# Mutating an antibody Fv against the copper chaperone PCu(A)C

The site on this target, the copper chaperone PCu(A)C from Chloroflexota, poses a problem of mixed chemistry. Its strands present methionines and valines alongside glutamates, an arginine and a histidine, while nearby loops offer asparagines and exposed backbone. A binder has to cover the greasy patches without burying polar groups that then lack a partner.

Target sequence: MKRTVILLLSVMFLLGACGNKEGMEVSDIWARTSTQGTNSAVYFVIQNHTGMTDELIGAASDSAEAVEIHESRMEGDVMTMSRVSSVVLDPAAKVEFTPGGLHIMLVNLKQDLKAGDEIQVTLQFKNSPDITLTATAREATEMNMNN

Starting Fv: VH: EVQLVESGGGLIQPGGSLRLSCVVSGFTVSDESMSWIRQAPGKGLEWVSVIWLNDNTRYADSVKGRFTISRDSSQNTLYLQMNSLRAEDTAVYYCARDWWKFDAWGQGTLVTVSS VL: DIQMTQSPSPLSASVGDRVTITCQASQDVGAFLNWYQQKPGKAPKLLIHDTGMLQAGVPSRFSGSGSGTDFTFTISSLQPEDIATYYCQQSNSFPLTFGGGTKVEIK

A model of the two together, with the target as the first chain:
Amino acid sequence: MKRTVILLLSVMFLLGACGNKEGMEVSDIWARTSTQGTNSAVYFVIQNHTGMTDELIGAASDSAEAVEIHESRMEGDVMTMSRVSSVVLDPAAKVEFTPGGLHIMLVNLKQDLKAGDEIQVTLQFKNSPDITLTATAREATEMNMNN
Amino acid sequence: EVQLVESGGGLIQPGGSLRLSCVVSGFTVSDESMSWIRQAPGKGLEWVSVIWLNDNTRYADSVKGRFTISRDSSQNTLYLQMNSLRAEDTAVYYCARDWWKFDAWGQGTLVTVSS
Amino acid sequence: DIQMTQSPSPLSASVGDRVTITCQASQDVGAFLNWYQQKPGKAPKLLIHDTGMLQAGVPSRFSGSGSGTDFTFTISSLQPEDIATYYCQQSNSFPLTFGGGTKVEIK
């Protein structure tokens, strides 16, 4: 009786182990408020649970004419920005898209983006399926530049 | 080294058509956003059109509906098809890399629209 | 459309002078402001992007500053090879727009 219960418990334990996090986990996704015809940005945190190195290679949104991955950096006292072709996502690495750093640039907004408004953002990967997410607009009170 | 070379300019009558070409080397034309900028003789610079990475396009109001930007990755070439040309389209036309800054430019090709 | 107003235009200065050109946008362009140099018969050349970031290979006598609607381009010590027309350009809103240019001459 005890050995049969232990065996059943072991089978249940094996099934439970398959419930760990998988794929790309995206959290705290939001967009900077801005006006129609101008640029805006999307920010989030992403963690790669696939077990293999992947890359974020692009993004899309119907809310903008074009969508690009950009990175802002401080060089001395000056904020500079560059477009990046991809962002490496190592296994279990936590990559932050934040004001003053990596961001998804929304080029030429089709409509005003006011606080509380929601937009759809699709993230595109080299080796993983696309992920479509809802970003909520917020004010970006600490920004000096377009991130 | 990055190089952009425009061609296809010339003298054309109003209502005519021309296609400008911009042959790119040092990078792949489809890996960057690309723009056309023009400069009327003795005048300043005017942005004309952009093609972004997603192949969406945008045009200055003065050329919208008459000009078409496109590219061919197999020839590494950017194009500007110009239809229904007007005297005010007379300018040197530059191709340029990108949109949020123009960090590489061609030498320009002159388009003259005159009767 | 965002109007870009440059001053002065034109500008005469002596070799070694500090030269200052201003650019005013009709609306806030954030830091999306670039400066170009154009010599006669040549294509424009990017000198400064994102307000104050010097493009690679550009001499350090060139600088930029400002934010929002008011921007300044400076040549700390004018050299003979700096004879050119200088343009500001905003990339915050479409259509992308250039200033009218400032022709810099040696007197």

All structures and binding effects here are computed, not measured. Antibody residues carry H: for the heavy chain or L: for the light chain and are numbered sequentially along each; target residues have no prefix. Each mutant is made from, and compared with, the parent sequence, meaning the best design so far.

Mutant 1. H:W99V + H:W100T + L:A31F is predicted to be highly unfavorable for binding. In the parent, the CDR-H3 residue H:W99 lies against N39, E68, M105 and V107 and hydrogen bonds to E68, while H:W100 covers H70, M81 and S82. L:A31 in CDR-L1 makes no lasting contact. The mutant cannot be placed reliably on the target, so its contacts are unknown. Trading two broad indole rings for short, branched side chains probably removes much of the buried surface, although the added phenylalanine may also contribute.

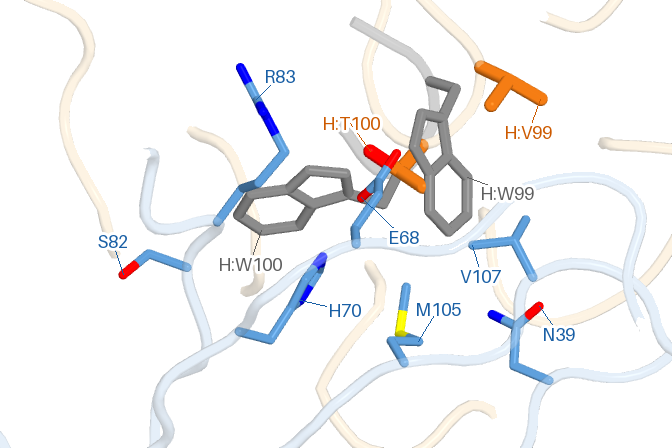
H:W99V and H:W100T near E68, H70, M105 and V107, with old side chains gray, new ones orange and target residues blue. Dashes in these pictures mark polar contacts in a single prediction; the description keeps to bonds found in a majority of the models.

Mutant 2. The variant H:E32D + H:W100F + L:F94Y gives a large loss in predicted affinity. The parent's H:E32 in CDR-H1 forms a salt bridge with R83, H:W100 covers the patch around M81, and L:F94 in CDR-L3 rests against V107 and N108. Again no trustworthy binding mode emerges. Each mutation looks conservative, but aspartate has less reach than glutamate, phenylalanine less surface than tryptophan, and tyrosine an extra hydroxyl to accommodate. Any of these could be responsible.

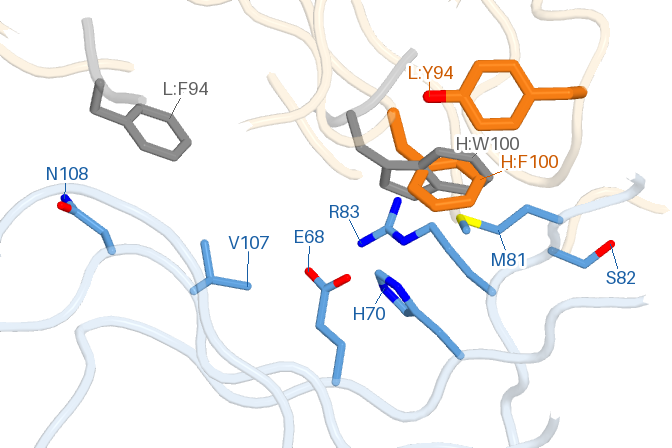
H:W100F and L:F94Y with H70, M81, S82, V107 and N108.

Mutant 3. Relative to the parent sequence, H:E32Q + L:H49V + L:D50E makes the predicted interaction weaker. Neutral H:Q32 only grazes R83, so the salt bridge is gone. The framework residue L:H49 brushes M81, a contact that valine does not keep, whereas the longer L:E50 in CDR-L2 now lies against that methionine. H:N54 also loses its packing with A66. The missing charge pair is a plausible cause, but this combination does not isolate it.

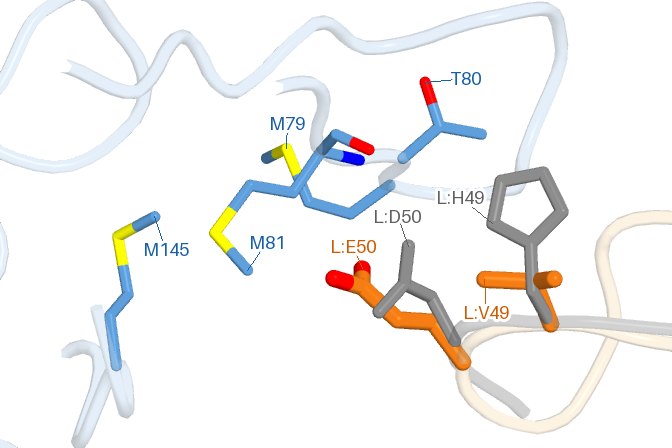
L:D50E and L:H49V beside M79, T80 and M81.

Mutant 4. H:R58Y renders the binder more potent at binding the target in the model. An arginine near E65 might seem ideal, yet H:R58 in CDR-H2 only skims E65 and N108 and forms no salt bridge. Tyrosine settles against E65. H:W52 also gains contact with N108, and H:W100 shifts from S82 toward R83. The likely lesson is that a well-seated ring can offer more than a flexible, unpaired charge. This mutant becomes the parent sequence.

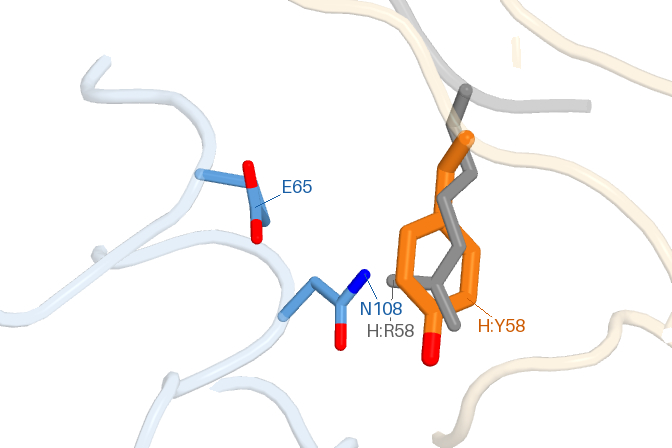
H:R58Y with E65 and N108.

Mutant 5. Upon H:L53E + H:W99M + H:W100A, the complex is predicted to form far less readily. The parent's H:L53 in CDR-H2 leans against R83, and the CDR-H3 tryptophans span the strands from M81 to V107. Glutamate could in principle pair with R83, but the mutant has no dependable placement in which to check this. Methionine lacks the indole NH that can bond to E68, and alanine leaves almost no side chain. As in mutant 1, losing both tryptophans is the leading suspect.

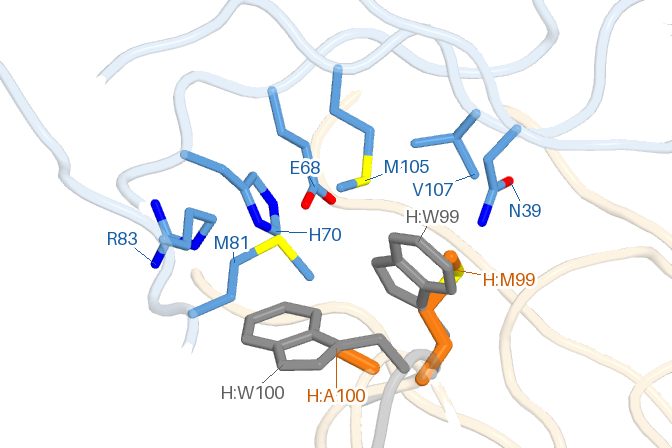
H:W99M and H:W100A, laid onto the parent's pose, with E68, H70, M81, M105 and V107.

Mutant 6. After H:S33A, the predicted affinity is about the same. This CDR-H1 serine hydrogen bonds to E68 in the starting design but is only marginally in contact in the current parent, and alanine makes no steady contact. L:M53 picks up V78, while packing by H:W52 with N108, H:L53 with R83 and H:N54 with A66 falls away. The hydroxyl appears dispensable, but removing it brings no advantage and the parent stays.

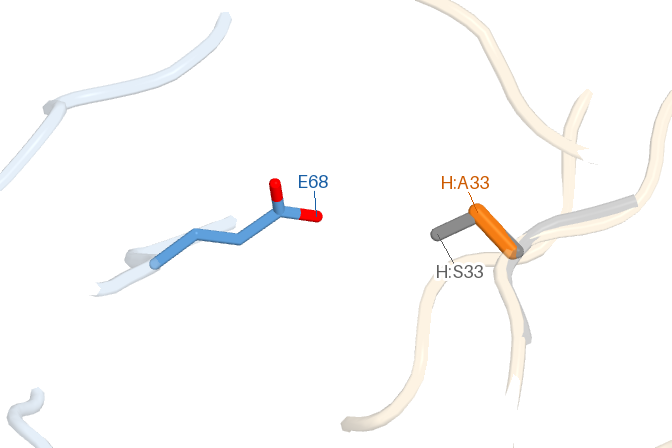
H:S33A next to E68.

Mutant 7. H:E32D + L:G30K + L:F94L is strongly unfavorable for predicted binding. In the parent, H:E32 pairs with R83, and L:F94 combines side-chain packing against V107 and N108 with a main-chain hydrogen bond to G37. L:G30 in CDR-L1 has no regular partner. The model finds no convincing arrangement for the mutant. Aspartate may fall short of R83, leucine may not replace a flat ring, or losing glycine may strain CDR-L1. Mutant 2 also changes both H:E32 and L:F94, so their effects remain entangled.

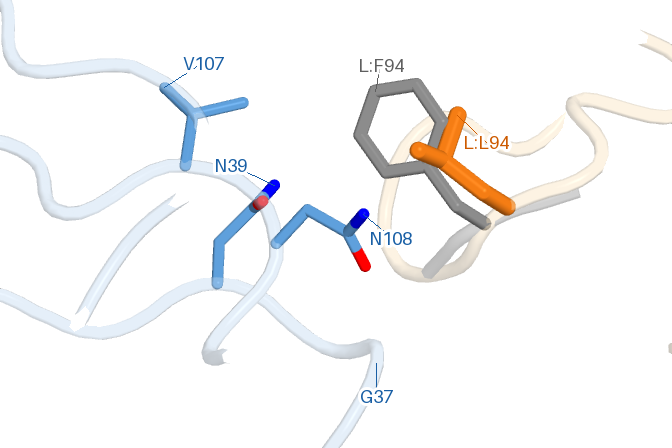
L:F94L with G37, N39, V107 and N108.

Mutant 8. The variant L:F32M + L:M53S + L:S93G gives a gain in predicted affinity. In CDR-L1, L:F32 contacts M81 and M105; methionine keeps only M105, while L:D50 now packs against M81 instead of bonding to its backbone. In CDR-L2, L:M53 simply rests on T80, whereas serine hydrogen bonds to T80 and the backbone of M79. In CDR-L3, glycine gives up the bonds from L:S93 to T38 and the G37 backbone. H:D31 also loses its backbone bond to R83. A small hydroxyl suits an exposed strand edge and may explain the gain, but no mutation is tested alone. All three enter the parent sequence.

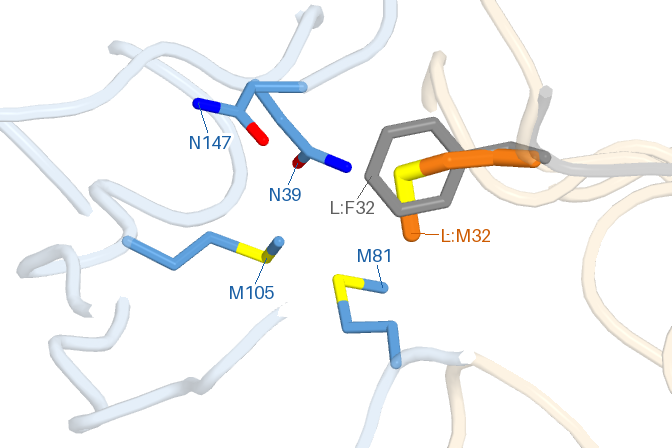
L:F32M with N39, M81 and M105.

Mutant 9. Relative to the parent sequence, L:N92D makes the modelled interaction neither stronger nor weaker. This CDR-L3 residue binds N39 backbone to backbone, and aspartate preserves that bond. A main-chain contact does not need a particular side chain, which probably explains why the added charge matters so little. The mutation is not retained.

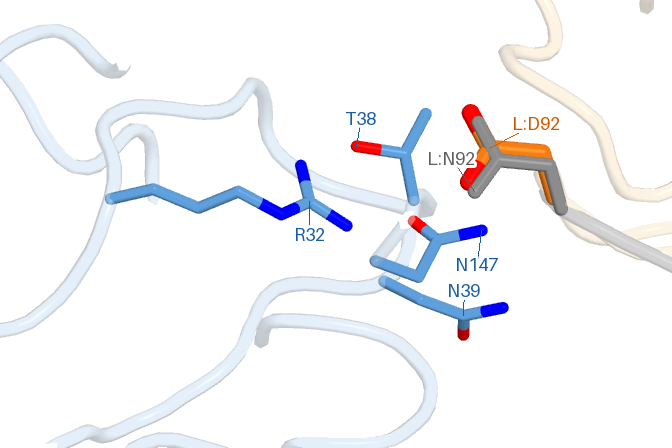
L:N92D near T38 and N39.

Mutant 10. L:H49I leaves the binder about equally potent at binding the target in the prediction. Histidine and isoleucine both sit at the fringe of T80 and M81. Nearby, L:D50 swaps its packing against M81 for a bond to that residue's backbone, and L:S53 loses its bond to M79. A more hydrophobic side chain seems to earn little at such a glancing contact, and the parent is unchanged.

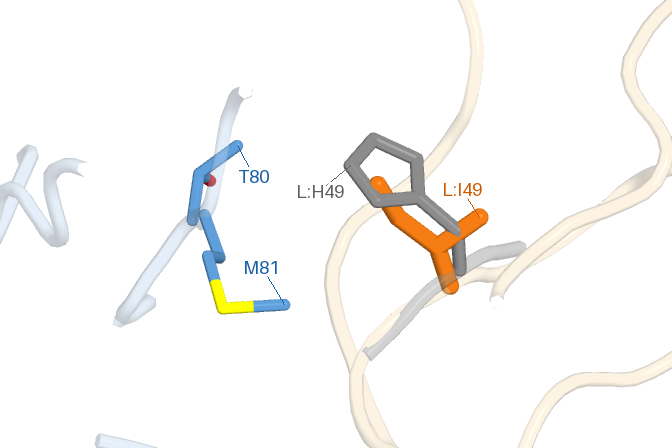
L:H49I beside T80 and M81.

Mutant 11. Upon L:G52S + L:N92S + L:F94S, the modelled complex forms less readily. In CDR-L2, L:S52 grazes V78 just as glycine does. L:S92 keeps the main-chain bond to N39 and gains a further bond to it. L:S94 still holds G37 through its backbone but no longer covers V107 and N108, and H:W99 loses contact with M105. The lost nonpolar packing probably outweighs the added hydrogen bonding, though the three serines are not tested separately.

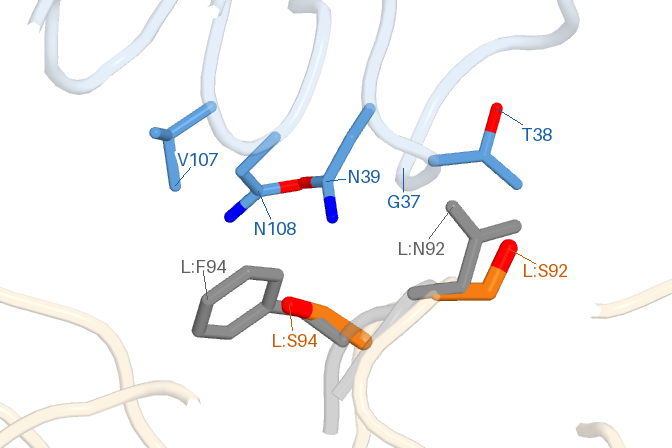
L:F94S and L:N92S with G37, N39, V107 and N108.

Mutant 12. After L:F94Y, the predicted affinity is much lower. Tyrosine keeps both the backbone bond to G37 and the packing against V107 and N108, so the contacts do not explain the drop. The hydroxyl may crowd the site or be buried without a partner. Because the mutation stands alone here, it shows how sensitive this position is and suggests that it contributes to the loss in mutant 2.

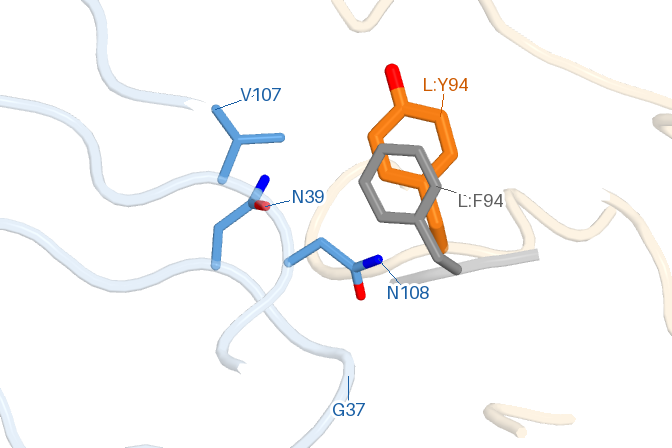
L:F94Y with G37, V107 and N108.

Mutant 13. H:W52Y + H:T57N + L:D50I has essentially no effect on predicted binding. In CDR-H2, tyrosine keeps the tryptophan's packing against E65, A66 and V107, and hydrogen bonds to N108 rather than lying against it. H:N57 stays as peripheral to E65 as threonine, and L:I50 contacts M81 as aspartate does. Elsewhere, H:D31 bonds to R83 again, H:S33 bonds to E68 and H:L53 reaches E68, but L:M32 loses M105 and L:S53 loses M79. These changes may simply cancel, and the parent stays.

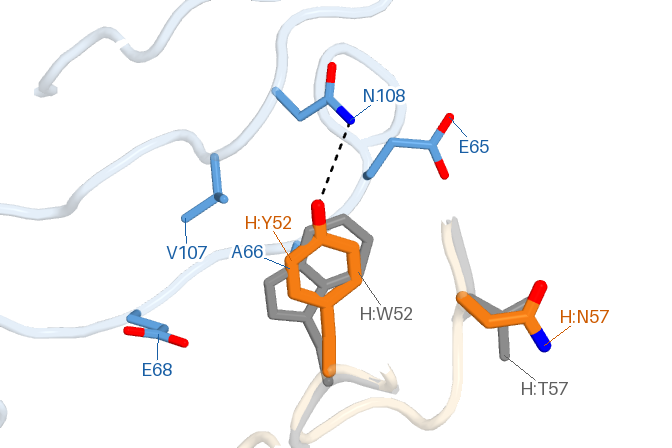
H:W52Y and H:T57N with E65, A66, V107 and N108.

Mutant 14. The variant H:W52R + H:L53D + H:W99V gives a large loss in predicted affinity. In the parent, H:W52 and H:W99 both cover V107, H:W99 bonds to E68, and H:L53 lies along R83. The new charges look complementary to E65 and R83, yet the mutant cannot be positioned with confidence. Charged groups are costly to strip of water, and they probably cannot make up for the loss of two rings and a leucine.

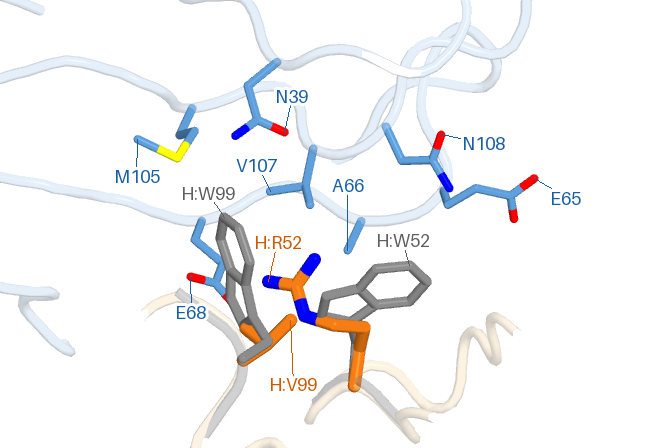
H:W52R and H:W99V, laid onto the parent's pose, with E65, E68, M105 and V107.

The best design overall is mutant 8, which carries H:R58Y + L:F32M + L:M53S + L:S93G. It is predicted to bind far better than the starting Fv, and its interface is modelled with confidence.

Final Fv: VH: EVQLVESGGGLIQPGGSLRLSCVVSGFTVSDESMSWIRQAPGKGLEWVSVIWLNDNTYYADSVKGRFTISRDSSQNTLYLQMNSLRAEDTAVYYCARDWWKFDAWGQGTLVTVSS VL: DIQMTQSPSPLSASVGDRVTITCQASQDVGAMLNWYQQKPGKAPKLLIHDTGSLQAGVPSRFSGSGSGTDFTFTISSLQPEDIATYYCQQSNGFPLTFGGGTKVEIK

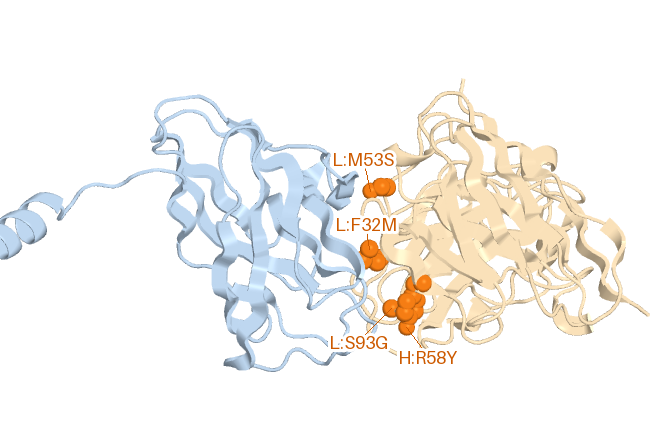
The final complex, with the target pale blue, the binder pale orange and side chains that differ from the start as orange spheres.

The predictions favor large rings over the target's strands: H:W99 across M105 and V107 with a bond to E68, H:W100 over H70 and M81, and L:F94 against V107 and N108. The evidence for the tryptophans comes only from combined mutations, while at L:F94 even an added hydroxyl is costly by itself. Near E65 the predictions prefer tyrosine to arginine at H:58, alongside an aromatic at H:52, where tyrosine appears tolerated.

Around these rings, the favored design pairs H:E32 with R83 and lays H:L53 along the same arginine; every mutant that shortens or neutralizes that glutamate fares worse, though always with other changes. It also reaches exposed backbone, with H:N54 and H:N56 at E65, L:S53 at M79, and the CDR-L3 main chain at G37 and N39. L:M32, L:S53 and L:G93 are supported as a set, and H:33, L:49 and L:92 allow some variation. The predictions argue against shrinking the central aromatics, making L:F94 more polar, or giving up packing for a charge merely because an opposite charge lies nearby.